# Mutational analysis of a minibinder against an acyl carrier protein

The target is an acyl carrier protein from Streptomycetaceae.

Target sequence: MTEHPTTTAGLTPDVEDLLVRELRVKPEALAADATLEEAGLDSLSLVELSVMLSELLDSKVSEDEIHDARTVGGLAVLVENKRRGR

Starting binder sequence: SKYFQKKLIDRTIDLLKNKAGAPEKSLKKFKKEAEKQFKEIAKEPISESKQQPYMTLAALRLAKVALEGLESPEEQHKIFKEILKIYEDLQ

Predicted complex (target, then binder):
Amino acid sequence: MTEHPTTTAGLTPDVEDLLVRELRVKPEALAADATLEEAGLDSLSLVELSVMLSELLDSKVSEDEIHDARTVGGLAVLVENKRRGR
Amino acid sequence: SKYFQKKLIDRTIDLLKNKAGAPEKSLKKFKKEAEKQFKEIAKEPISESKQQPYMTLAALRLAKVALEGLESPEEQHKIFKEILKIYEDLQ
């Protein structure tokens, strides 16, 4: 019962579900300082994430932006910035 | 939606053939599986615009299968990005 996504890396539940269920990321790998590579995301996964986040956020999220976030925490910031920019 | 599906399949096949040299057997398998999965996605009670990301994900995953053993990881990644661009251009 310790899984409150916004406290572990700043991820909202919908984005965490996306990573865990669709991309098979282990929940324990979602530490804010974990790199996306350490979390288990490969080059295909980053492209898939671009598609899925763009759909989830109704805003374009490019693969380059995801790559440049570098970490799970950076990804969380990117997501929140996209929500604000809508 | 049949327009989106056909364009996504045809342009992805062109990429796999022309950029990766995928053999005809693999291209036929890609087409058959993509059409099958797209048909199932099209049955979902969501709008066509909501269906298209899932069809794009299916195409990416099937393209990964078709590329098995054909290109370096770096070249495969470029092909995945080109598939994403096909999806974006069809928006």

All structures and binding effects described here are computed rather than measured.

## Trial 1: P53D

The predicted verdict on P53D is reduced binding. P53, in the binder's third helix, rests against target E55. Aspartate touches target V51 but brings a negative charge close to E55, and repulsion is a likely cause of the loss. The starting sequence remains the working design.

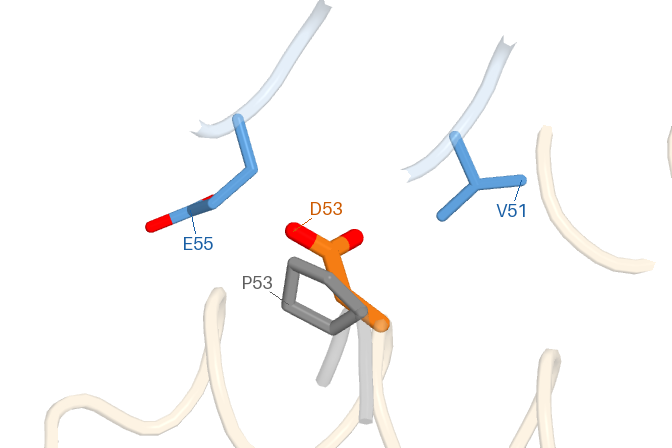
P53D beside target V51 and E55, with the old side chain in gray, the new one in orange and target residues in blue. In every panel, a dashed line is a polar contact in that particular model; the discussion ignores those that don't recur across predictions.

## Trial 2: P53K + R61L

P53K + R61L probably leaves the binder holding the target far less tightly in the model. K53 lies against target V51 and E55 without forming a salt bridge. Further along helix 3, leucine gives up the salt bridge from R61 to target E48 and only grazes target L44. Either mutation could be responsible, and neither is kept.

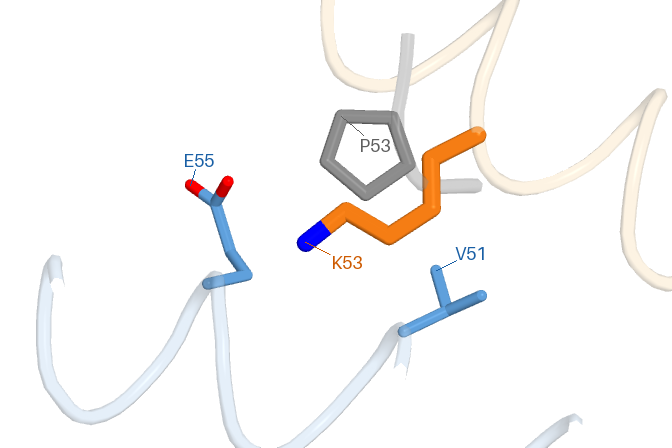
P53K with target V51 and E55.

## Trial 3: H77E + F80L

The H77E + F80L mutant looks like a large step backward in predicted binding. In helix 4, H77 contacts target S43, while F80 covers target L44 and V47. The mutant cannot be placed reliably on the target. An added negative charge near an acidic surface and a smaller hydrophobic side chain are both plausible causes.

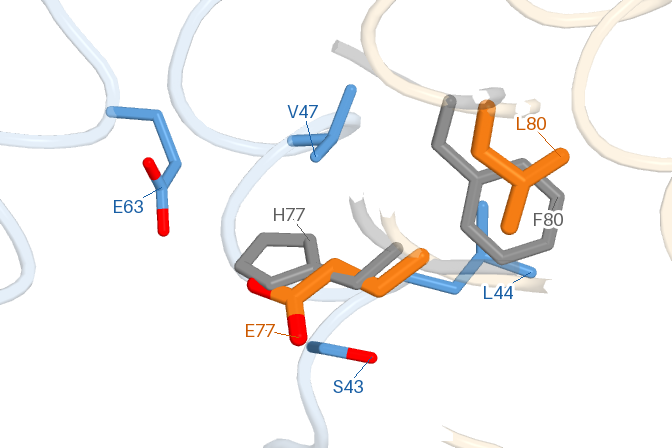
H77E + F80L with target S43, L44, V47 and E63.

## Trial 4: L57E

For L57E, the computed verdict is sharply reduced binding. L57, in helix 3, sits against target E48, V51 and M52, and its replacement leaves the binding mode uncertain. A carboxylate presumably suits neither the two nonpolar residues nor the neighboring glutamate.

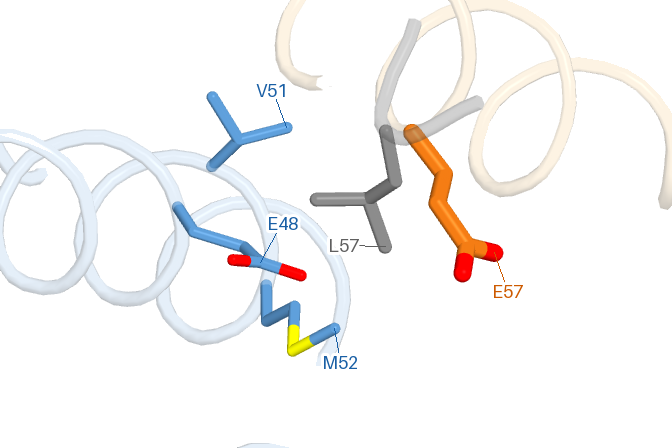
L57E with target E48, V51 and M52.

## Trial 5: Y54K

Y54K is predicted to leave the binder gripping the target more tightly. Neither residue at this helix 3 position makes a persistent target contact, so direct contacts do not explain the gain. Longer-range attraction to the acidic target is one possibility. Y54K enters the working design.

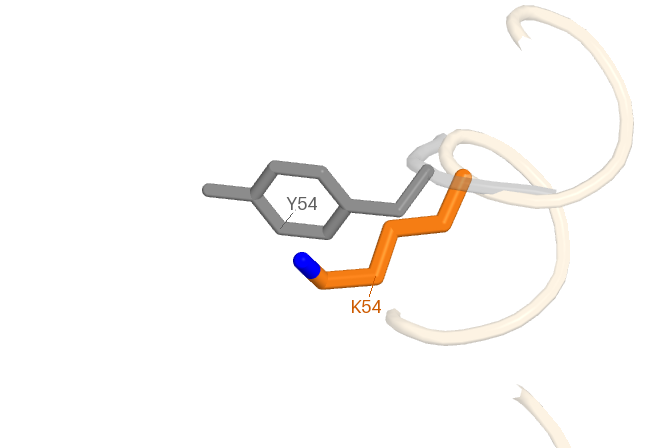
Y54K, with no target residue near enough to be drawn.

## Trial 6: K64L

The K64L mutant looks like a major setback for modelled binding. K64, in helix 3, lies against target L44, which the leucine scarcely reaches. Lysine's long aliphatic stem can make a nonpolar contact while its tip stays solvated, an arrangement that a short, branched side chain may not reproduce.

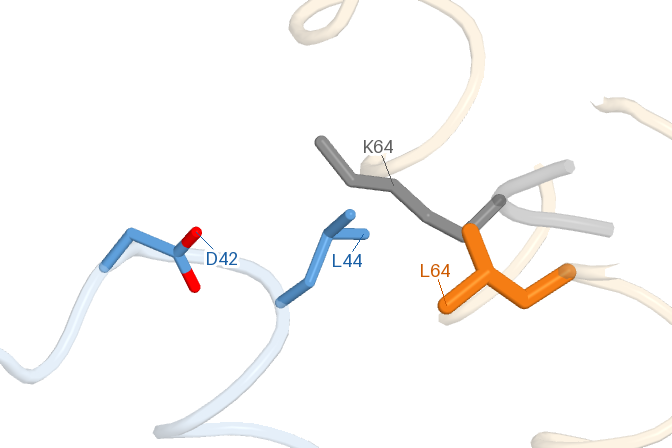
K64L with target D42 and L44.

## Trial 7: L84A

The verdict on L84A is improved predicted binding. L84, in helix 4, presses on target V47, whereas alanine only brushes V47, S50 and V51. The gains appear in helix 3: K54 forms a salt bridge with target E22, T56 meets target V51, and P53 regains contact with target E55. Removing bulk plausibly lets the binder settle more favorably. L84A joins Y54K in the working design.

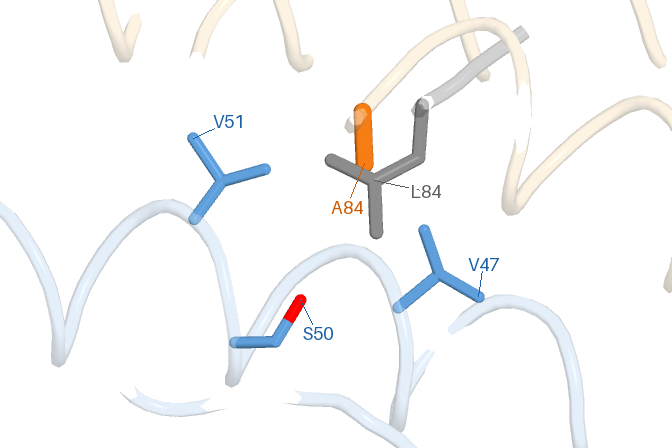
L84A with target V47, S50 and V51.

## Trial 8: K64L

On the background containing A84, K64L is expected to leave the binder less tightly bound. This time leucine, like lysine, rests against target L44, so that contact does not explain the loss. Both results are compatible with a preference for a charged or polar tip at position 64, and lysine stays.

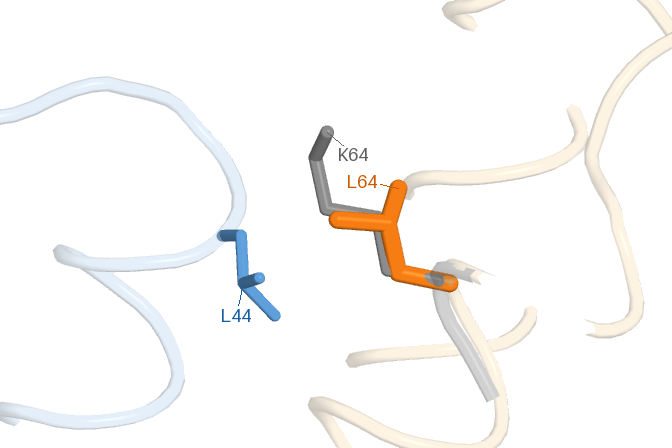
K64L with target L44.

## Trial 9: F80W

The F80W mutant looks essentially neutral for predicted binding. Tryptophan covers target L44 and V47 just as phenylalanine does. The site appears to accommodate a larger ring without rewarding it, and the working design retains F80.

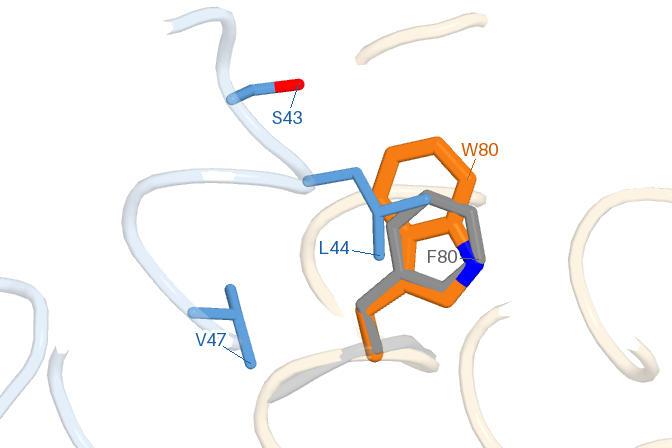
F80W with target S43, L44 and V47.

## Trial 10: A84M

The computed verdict on A84M is reduced binding. Methionine makes fuller contact with target V47 and V51 than alanine does, but helix 3 pays for it. K54 loses its salt bridge to target E22, T56 leaves target V51, and L60 leaves target E48. Bulk at position 84 may hold the neighboring helix away from its preferred seat.

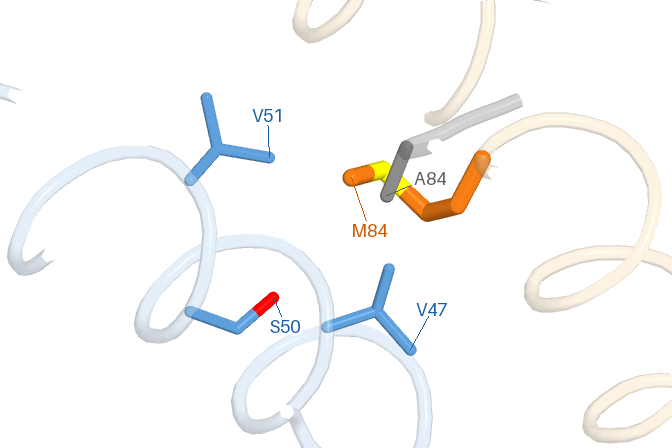
A84M with target V47, S50 and V51.

## Trial 11: A84K

A84K probably leaves the binder less firmly attached, according to the prediction. Lysine lies across target V47 and V51 and forms a hydrogen bond with target S50. Elsewhere, K64 gains a salt bridge to target D42, and R61 and H77 gain packing against target E48 and E63, respectively. However, the salt bridge from E88 to target K60 breaks. Alanine has now outperformed leucine, methionine and lysine, suggesting that small size matters more here than added contacts.

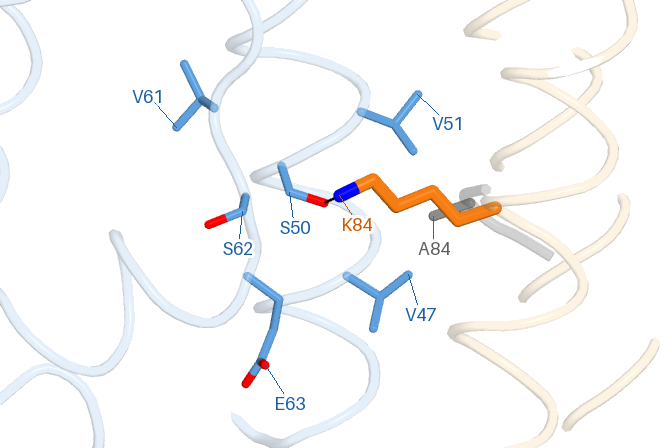
A84K with target V47, S50, V51, V61, S62 and E63.

## Trial 12: K81N

The K81N mutant looks like a step backward in computed binding. K81, in helix 4, lies along target E63 and forms a salt bridge with target D64. The shorter, neutral asparagine only skims target V47 and E63. H77 gains contact with E63, but this apparently cannot replace the lost charge pair.

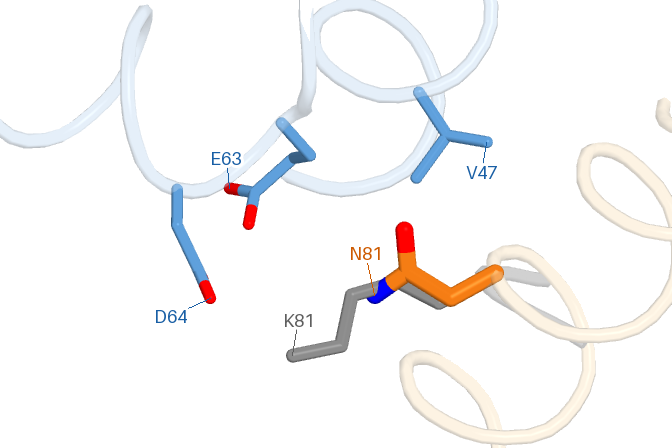
K81N with target V47, E63 and D64.

## Trial 13: R61Y

For R61Y, the predicted verdict is weaker binding. Although close to the positively charged target R24, R61 forms a salt bridge with target E48 and a hydrogen bond to the backbone of target E22. Tyrosine holds no lasting contact, and the salt bridge from K54 to E22 also disappears. Arginine's reach and charge seem important, consistent with the loss in trial 2.

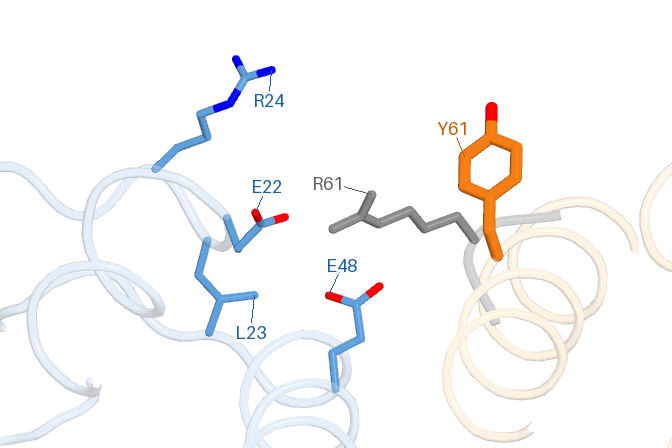
R61Y with target E22, L23, R24 and E48.

## Trial 14: L60T + Y87F

L60T + Y87F is expected to leave the binder far less tightly bound. L60, in helix 3, spans target L44, V47 and E48, and Y87, in helix 4, rests on target V51. No dependable placement emerges for the mutant. Shrinking a central hydrophobic residue seems more disruptive than removing a hydroxyl, but the two effects are not separated.

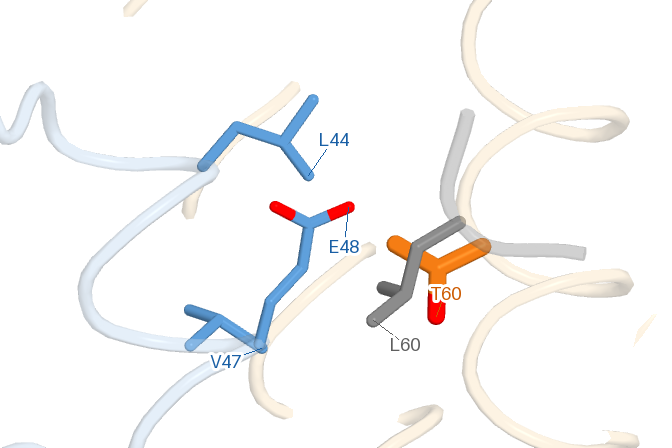
L60T with target L44, V47 and E48.

## Trial 15: F80V

The F80V mutant looks like a severe loss in predicted binding. Valine still touches target L44 and V47, and K81 gains a salt bridge to target E63, but L60 loses contact with L44. Together with the tolerated tryptophan and the poor leucine-containing variant, this suggests that position 80 needs a broad aromatic side chain.

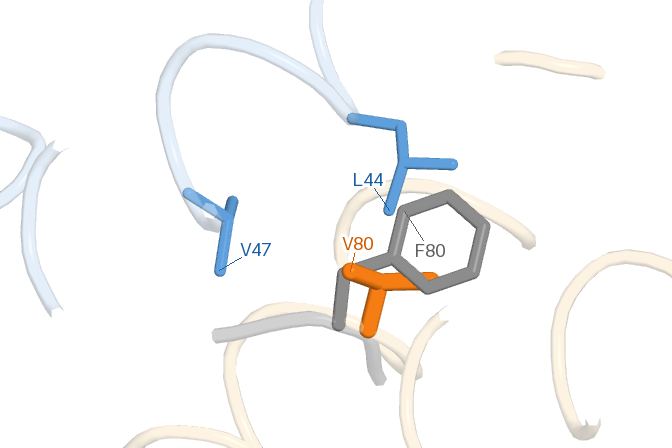
F80V with target L44 and V47.

## Trial 16: S49R

The modelled verdict on S49R is essentially unchanged binding. S49, in helix 3, makes only glancing contact with target E55. Arginine lies against target E55 and D58, forms salt bridges with both and donates a hydrogen bond to the E55 backbone. At the interface rim, the costs of desolvating and ordering it may cancel these gains. Serine is retained.

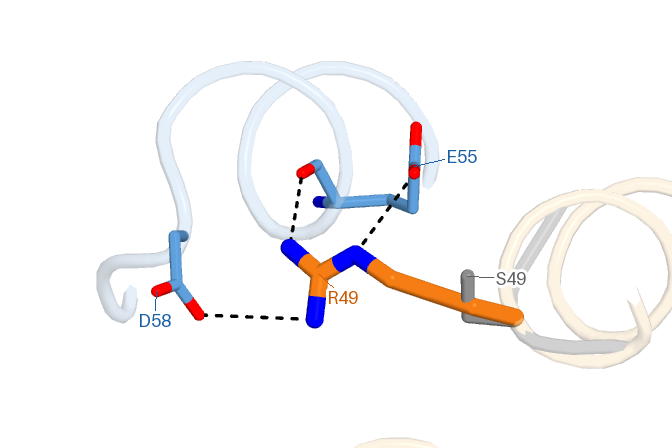
S49R with target E55 and D58.

## Trial 17: P53A + L57V

P53A + L57V probably leaves the binder more tightly bound in the model. A53 preserves the contact with target E55, while V57 keeps target E48 and M52 but releases V51. Binder residues S49 and K50 now close against E55, with S49 forming a hydrogen bond. Smaller side chains may permit a closer approach, and removing proline may regularize the helix. Neither mutation can be credited alone, and both enter the working design.

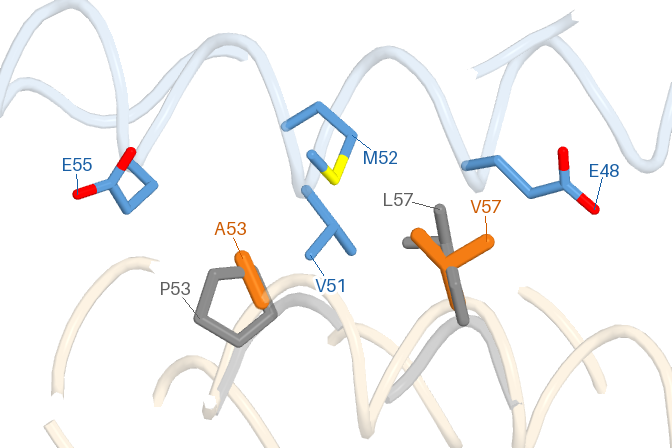
P53A + L57V with target E48, V51, M52 and E55.

## Trial 18: K64E + F80W

The K64E + F80W mutant looks about level with the working design in predicted binding. E64 still touches target L44, and W80 covers L44 and V47, although L60 loses its L44 contact. Since F80W was neutral earlier, position 64 may tolerate either charge, unless the mutations offset each other. Neither is carried forward.

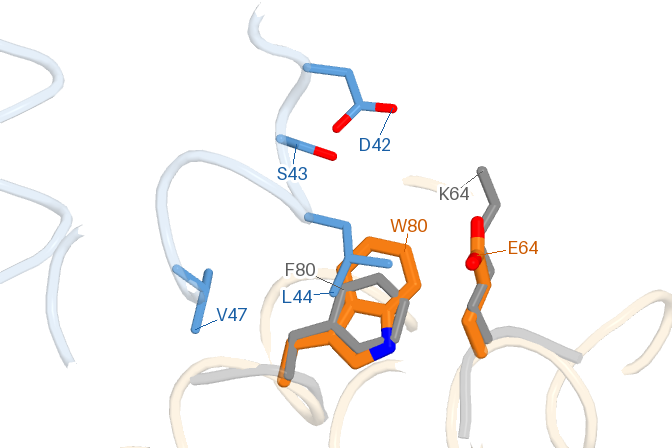
K64E + F80W with target D42, S43, L44 and V47.

## Trial 19: A53F

The predicted verdict on A53F is greatly reduced binding. Phenylalanine reaches target V51 and M52 as well as E55, but S49 and K50 lose their packing against E55, and V57 separates from target E48. The ring probably acts as a wedge, gaining local contact at its neighbors' expense. A53 stays.

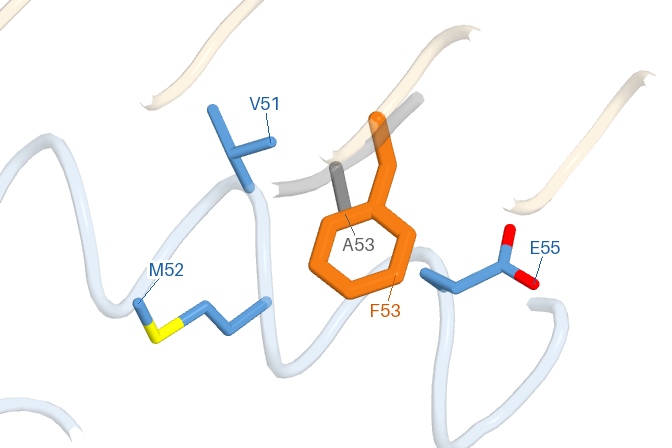
A53F with target V51, M52 and E55.

## The final design and what the target favors

The best design is that of trial 17, carrying P53A + Y54K + L57V + L84A. It has a confidently modelled interface and is predicted to bind far better than the starting sequence.

Final binder sequence: SKYFQKKLIDRTIDLLKNKAGAPEKSLKKFKKEAEKQFKEIAKEPISESKQQAKMTVAALRLAKVALEGLESPEEQHKIFKEIAKIYEDLQ

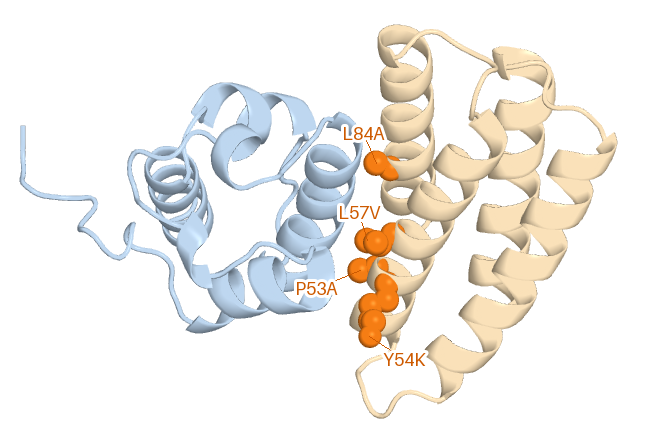
The final complex, with the target in pale blue, the binder in pale orange and the side chains that differ from the start as orange spheres.

The predictions favor nonpolar coverage of target L44, V47, V51 and M52 by binder helices 3 and 4. An aromatic residue at position 80 and, on less direct evidence, leucine at 60 cover L44 and V47. V57 meets M52, while T56 and Y87 meet V51. Positions 53 and 84 do best with alanine, the former tested alongside V57, apparently because small residues let their neighbors reach the target.

Around this core, the predictions favor complementary charges. Binder R61 pairs with target E48, K81 with target D64, K50 with target E55, and E88 with target K60. Binder S49 and H77 add hydrogen bonds to target E55 and E63, respectively. Lysine is preferred to tyrosine at 54, despite having no steady contact in the final model, and position 64 appears to suit a charged side chain that can lie along target L44.

The changes to avoid, by these predictions, are acidic residues at 53 or 57, bulk at 53 or 84, a small side chain at 80, leucine at 64, and loss of the basic residues at 61 and 81. An added contact is of little predicted value when it displaces those around it.